Designing a minibinder against ribosome-binding factor A

The target was ribosome-binding factor A from Bacillota.

Target sequence: MKKVRTDRISEEIKRELAQIVPGRIKDPRVTGLVSITAVEVTNDLSYAKVYVTRYGNQTQEEKDSLLKGLEKASGFIRGELGKNIKIRHVPQLLFTLDTSLEYGAKIDSLINKVKEPKDESNNGHSEDN

Starting binder sequence: SLSERMLREMKEIAERIKRAIAEAARRGNERKLRKLIGLYKWLGIFYDQVREYGVNVEQQLRMIRQILDEIIAEQ

Predicted starting complex, target first:
Amino acid sequence: MKKVRTDRISEEIKRELAQIVPGRIKDPRVTGLVSITAVEVTNDLSYAKVYVTRYGNQTQEEKDSLLKGLEKASGFIRGELGKNIKIRHVPQLLFTLDTSLEYGAKIDSLINKVKEPKDESNNGHSEDN
Amino acid sequence: SLSERMLREMKEIAERIKRAIAEAARRGNERKLRKLIGLYKWLGIFYDQVREYGVNVEQQLRMIRQILDEIIAEQ
Repeated sequence: MKKVRTDRISEEIKRELAQIVPGRIKDPRVTGLVSITAVEVTNDLSYAKVYVTRYGNQTQEEKDSLLKGLEKASGFIRGELGKNIKIRHVPQLLFTLDTSLEYGAKIDSLINKVKEPKDESNNGHSEDN
Repeated sequence: SLSERMLREMKEIAERIKRAIAEAARRGNERKLRKLIGLYKWLGIFYDQVREYGVNVEQQLRMIRQILDEIIAEQ
């Protein structure tokens, strides 16, 4: 029961944040191609850990700046969530940078995957057929 | 619908990125390859958001095109 409810609320929050974070935050520290990779809500719904990523590699200073901009925008973001999700309490947002998409030691394996004719599944561009 | 248009547009962008990847791989340009592969994965994130949630990502698609043009123009 709790796991199913928290999974559903996490997905609703993730869906709404995908609209809000990349396009509606005006803080100059929240710039570039930004997205939400995951949302984890505590069992009592008091906190939501929000994993954020930005395209490209950044210095630690740029990463810290992004997180500060998101934290400053937290009240605005929670206000927008409250308008669109029917929950009694909008969780406090804990932003964390997800660096799993940074360019790294995996490039050789990804290059080989892309050279194969069928390699579109990871990004969903040929997900049917 | 809007979602169907965005998904078609994303497929066209994906083909542009794949061609750029093949060219960068042929030239051994690892820096460009890393950028292109990253951009391709990012296109996939937005593809999933449109397909699963119907999110309007037109602004993000414009940014992806601009980034792709800049990467292609690199030496």

All structures and binding outcomes described here were computed predictions, not laboratory measurements.

The first round tried K41R, which scored level with the starting design and left it as the incumbent. In the binder's second helix, K41 had only grazed target L110. Arginine lay against target I107 but also approached the positive target K106, so repulsion may have offset the added packing.

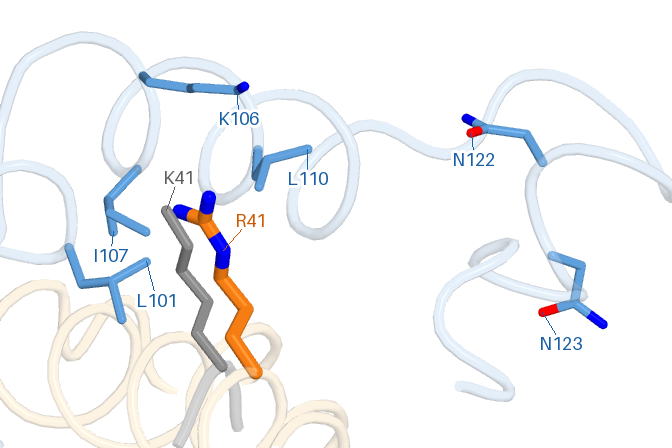
K41R, with the old side chain in gray, the new one in orange, and target residues including K106, I107 and L110 in blue. Each close-up shows one of several predicted models, with close polar atoms joined by dashes; the discussion ignores those that don't recur across predictions.

I37K, in round 2, left predicted affinity about the same and was not kept. One turn earlier in that helix, I37 had nestled against target I107, L110 and I111. Lysine retained only I107, the pose shifted, and binder L33 lost target I111. The contacts did not explain why these losses were tolerated.

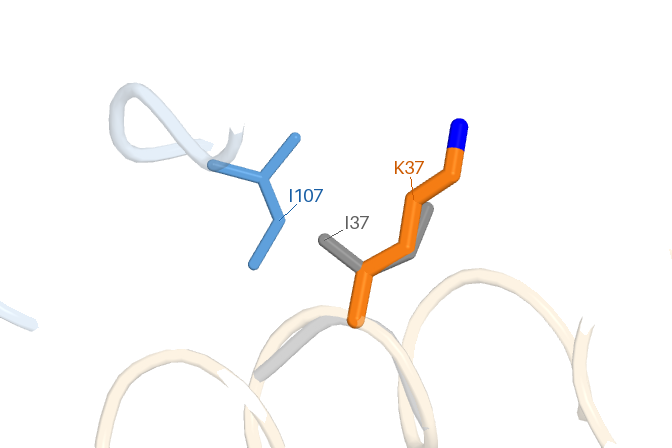
I37K beside target I107, with the old binder laid onto the new pose.

In round 3, Y47L underperformed in silico. The second-helix tyrosine had no consistent partner on the target, and the variant could not be placed reliably, so contacts offered no explanation.

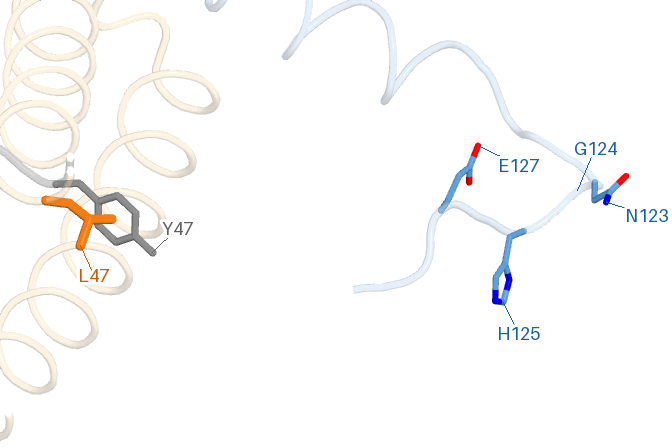
Y47L with target N123, G124, H125 and E127.

Round 4 tested K18H, and predicted affinity was lower. K18, in the first helix, had made no lasting target contact, and the variant's pose was uncertain. Histidine favors helices less than lysine does, so an effect on the binder's own fold was one possibility.

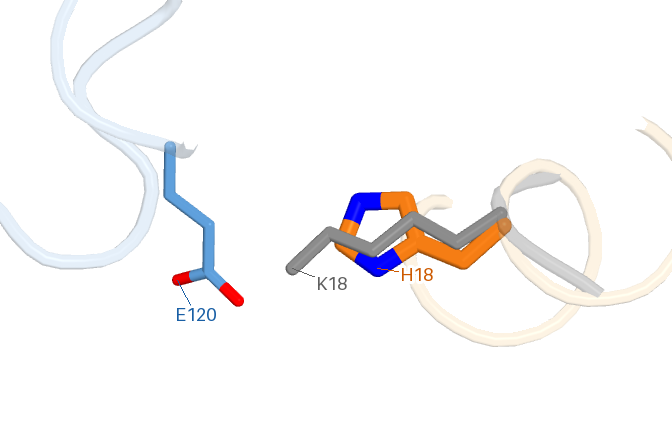
K18H and target E120, with the variant laid onto the earlier design's pose.

The F46M swap of round 5 was about equal to the incumbent by the score and was set aside. The second-helix phenylalanine had rested on target L33, whereas methionine found no regular partner. The pose shifted and binder Q49 gained a hydrogen bond to the backbone of target I36, perhaps compensating.

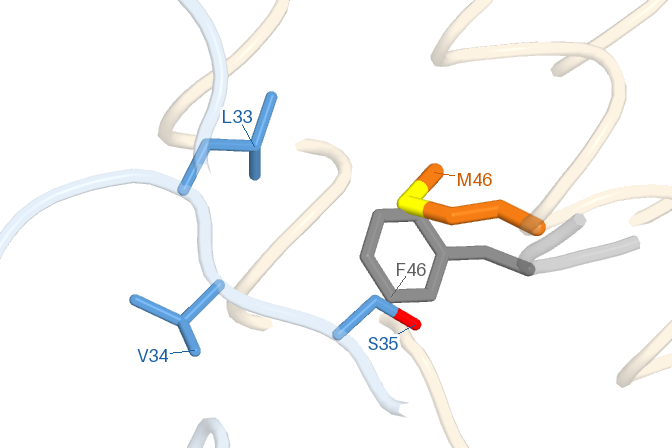
F46M with target L33, V34 and S35.

K35A, in round 6, was expected neither to help nor to hurt, and the incumbent stood. Alanine at this second-helix position gave up lysine's contact with target Y103 but preserved the backbone hydrogen bond to target Y55. This suggested that the lysine side chain contributed little.

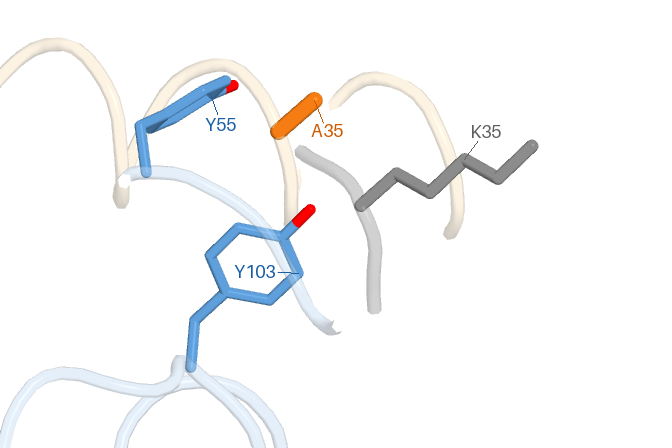
K35A with target Y55 and Y103.

Round 7 tried Y47R, which scored above the starting design and became the incumbent. Where tyrosine had lacked a stable contact, arginine lay against target E127, near the C-terminus. A long, positive side chain plausibly suited that acidic tail better than tyrosine or leucine, although no salt bridge was seen.

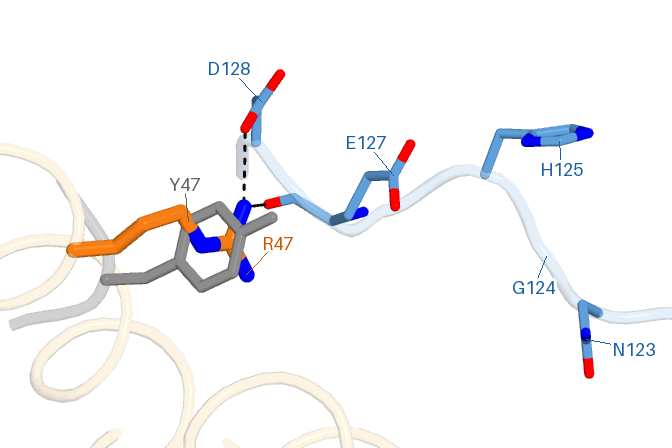
Y47R with target residues including H125, E127 and D128.

With G38I in round 8, predicted affinity was higher, and the incumbent became Y47R/G38I. The second-helix glycine had merely brushed target Y55; isoleucine fitted against target Y55, E102 and I107, probably filling space that glycine left empty. Binder E30 also gained a salt bridge to target K115, and binder L33 reached target V114 and K115. In exchange, binder I37 lost target I107, and binder N56 lost its backbone hydrogen bond to target Q19.

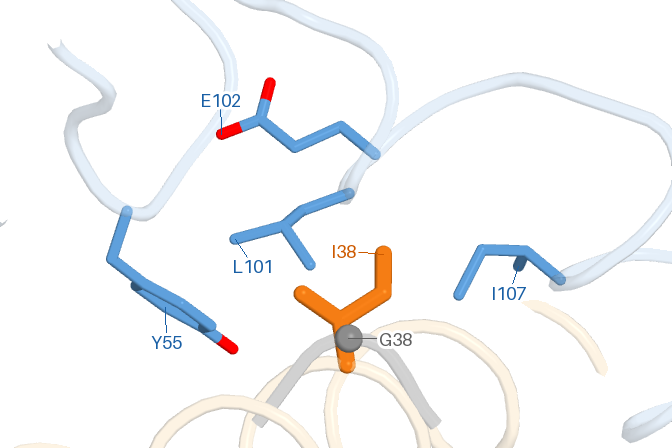
G38I with target Y55, L101, E102 and I107.

L39A, in round 9, was inferior by the score. This neighboring leucine had leaned on target Y55, which alanine scarcely reached. Binder I38 also lost target I107, and binder I64 lost target L33. New contacts from binder L33 to target I111 and binder R34 to target I107 apparently could not replace nonpolar bulk against the tyrosine.

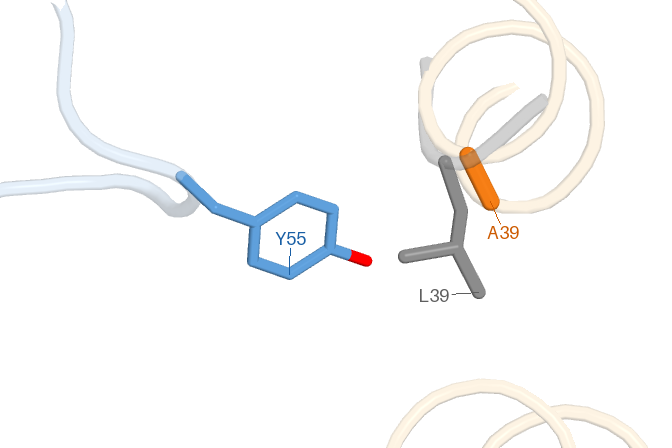
L39A beside target Y55.

Round 10 introduced R34E, which scored below the incumbent. Early in the second helix, R34 had formed a salt bridge with target D108, hydrogen-bonded to the backbone of target E102 and touched target I111. Glutamate instead lay against target Y103 and I107. Binder K35 and I38 picked up target Y103, while binder E30 lost its salt bridge and binder L33 left target V114 and K115. The pose also shifted, which may have contributed to the decline.

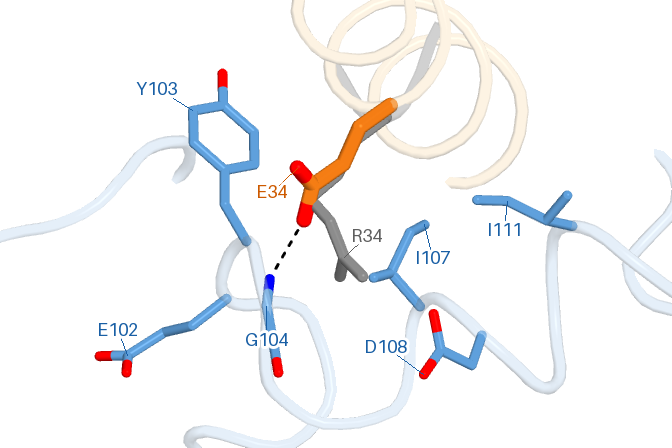
R34E with target residues including E102, Y103, I107, D108 and I111.

R34D, in round 11, performed about as well as the incumbent in silico and was not adopted. Aspartate touched only target I107, giving up arginine's interactions, and binder E30 and L33 suffered the same losses as in the previous round. Binder K35 gained target Y103, and binder I38 gained target L101 and Y103. Charge reversal alone therefore could not explain the glutamate result; the difference may have been that aspartate left the pose in place.

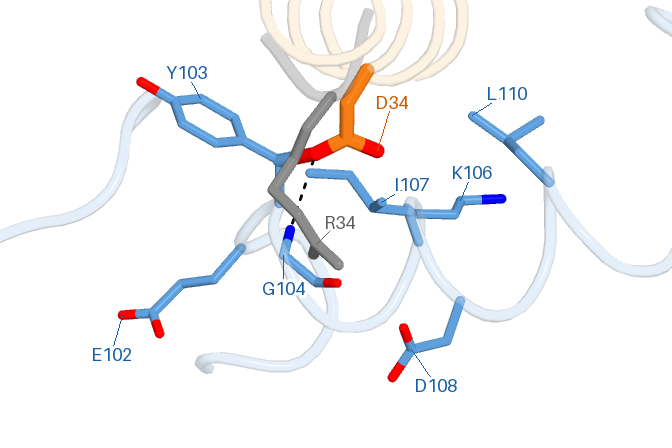
R34D with target residues including E102, Y103, I107 and D108.

In round 12, L33P was expected to hurt binding. The binder's leucine had met target V114 and K115, whereas proline held no contact. The pose moved, binder E30 and R34 lost their salt bridges, and R34 left target I111, although binder N56 regained its bond to target Q19. Proline lacks the backbone amide hydrogen used in helical bonding and may have distorted the start of the second helix.

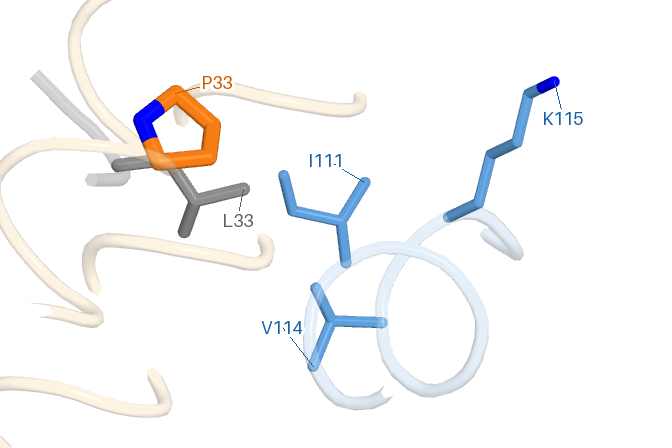
Binder L33P with target I111, V114 and K115.

Round 13 tested E30K, with little change in predicted affinity, so glutamate stayed. Lysine traded this second-helix position's salt bridge to target K115 for contact with target I111. Binder L33, I37 and I38 lost target K115, I111 and I107, respectively. The salt bridge thus appeared dispensable.

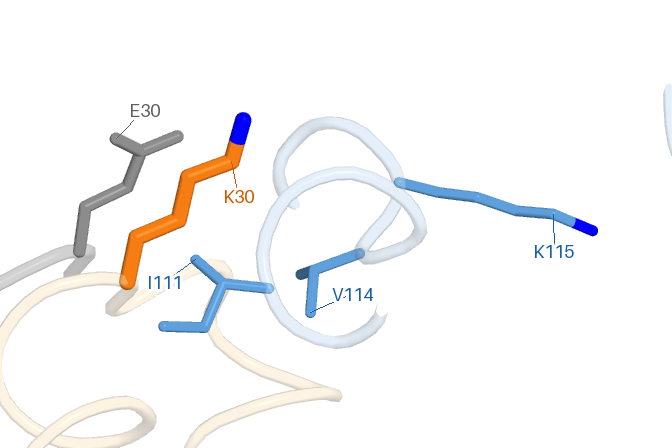
E30K with target I111, V114 and K115.

Q59K roughly tied with the incumbent in round 14 and was not carried forward. In the third helix, glutamine had skimmed target G23, while lysine donated a hydrogen bond to the backbone of target P22. Such a bond competes with water, which might explain the lack of benefit.

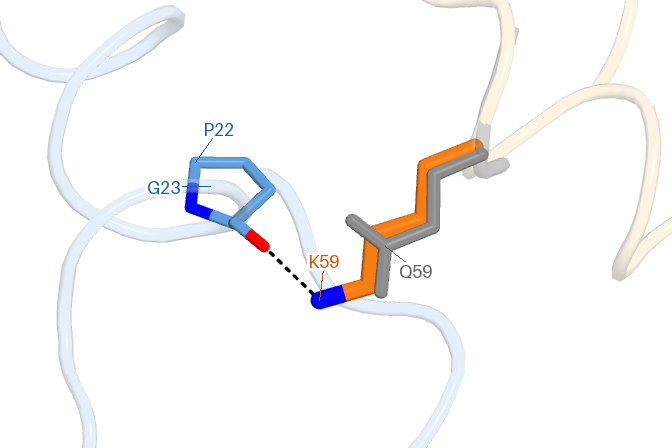
Q59K with target P22 and G23.

In round 15, K35F scored about the same, leaving the incumbent unchanged. Phenylalanine kept the backbone hydrogen bond to target Y55 and added contact with target N57. Together with the alanine result, this suggested that position 35 worked mainly through its backbone.

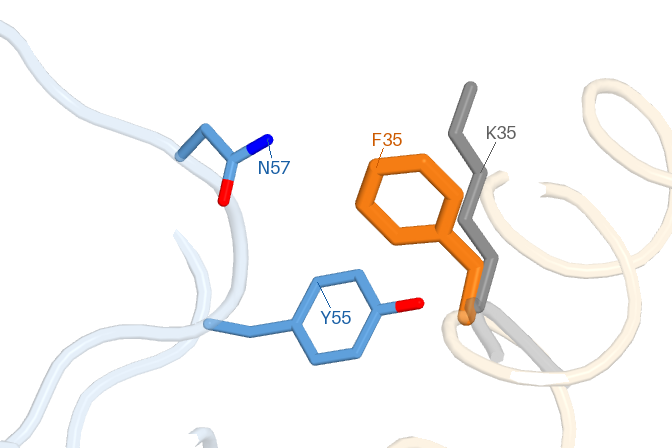
K35F with target Y55 and N57.

W42H, in round 16, outperformed the incumbent in silico and was kept. From the middle of the second helix, tryptophan had spanned target L33, V34, S35, T53, R54, Y55 and L101. Histidine released V34 and S35, retained the rest and added a hydrogen bond to target E102. Binder Q49 moved its hydrogen bond from target S35 to the backbone of target I36, and binder Q60 gained one to the backbone of target P22. The smaller, more polar ring may have suited this partly charged site and let other residues settle.

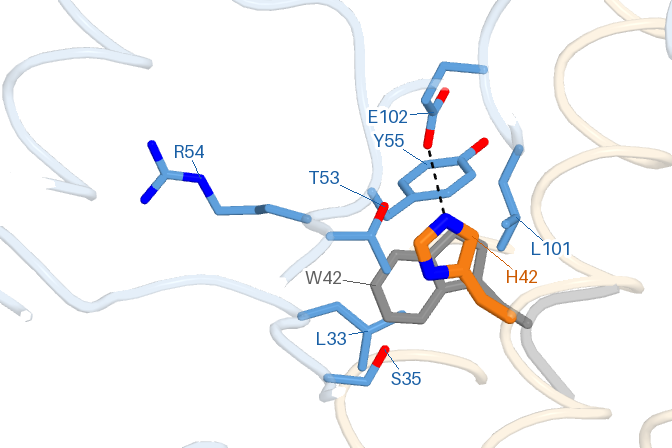
W42H with target residues including L33, T53, R54, Y55, L101 and E102.

Round 17 tried Q60I, and predicted affinity was lower. Isoleucine preserved the third-helix glutamine's contacts with target P22 and L33 but could not hydrogen-bond to the P22 backbone. That loss probably outweighed a new contact between binder I45 and target S35.

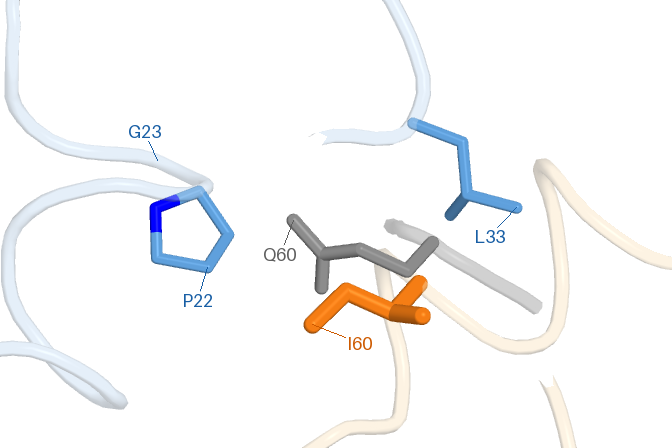
Q60I with target P22, G23 and L33.

The best design overall was G38I/W42H/Y47R, which scored far above the start and had a confidently predicted interface.

Final binder sequence: SLSERMLREMKEIAERIKRAIAEAARRGNERKLRKLIILYKHLGIFRDQVREYGVNVEQQLRMIRQILDEIIAEQ

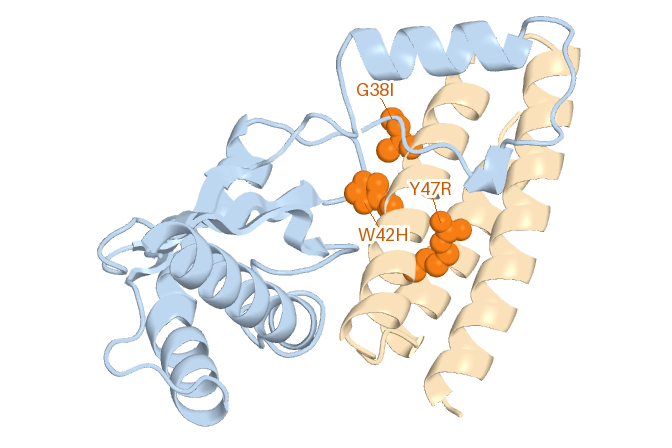
The whole final complex, with the target in pale blue, the binder in pale orange and the G38I/W42H/Y47R side chains as orange spheres.

The predictions favored a binder whose second helix presented nonpolar bulk to the target: I37 against target I107, L110 and I111, and I38 and L39 against target Y55. At position 42 they preferred histidine, a ring that both packed and hydrogen-bonded to target E102, and at position 60 a glutamine able to bond to the target P22 backbone. Arginine was preferred at position 47, although its contact with the target's tail did not persist in the final model. Binder Y53 near target E11, and binder M63, I64 and I67 around target L33, also lined the interface but were never varied.

Binder positions 30, 35, 37, 41, 46 and 59 tolerated the swaps tried without predicted gain, and position 34 accepted aspartate in place of arginine. The predictions argued against proline at binder position 33, glutamate at 34, shortening L39 to alanine, replacing the polar Q60 with isoleucine and, for less clear reasons, histidine at 18 or leucine at 47.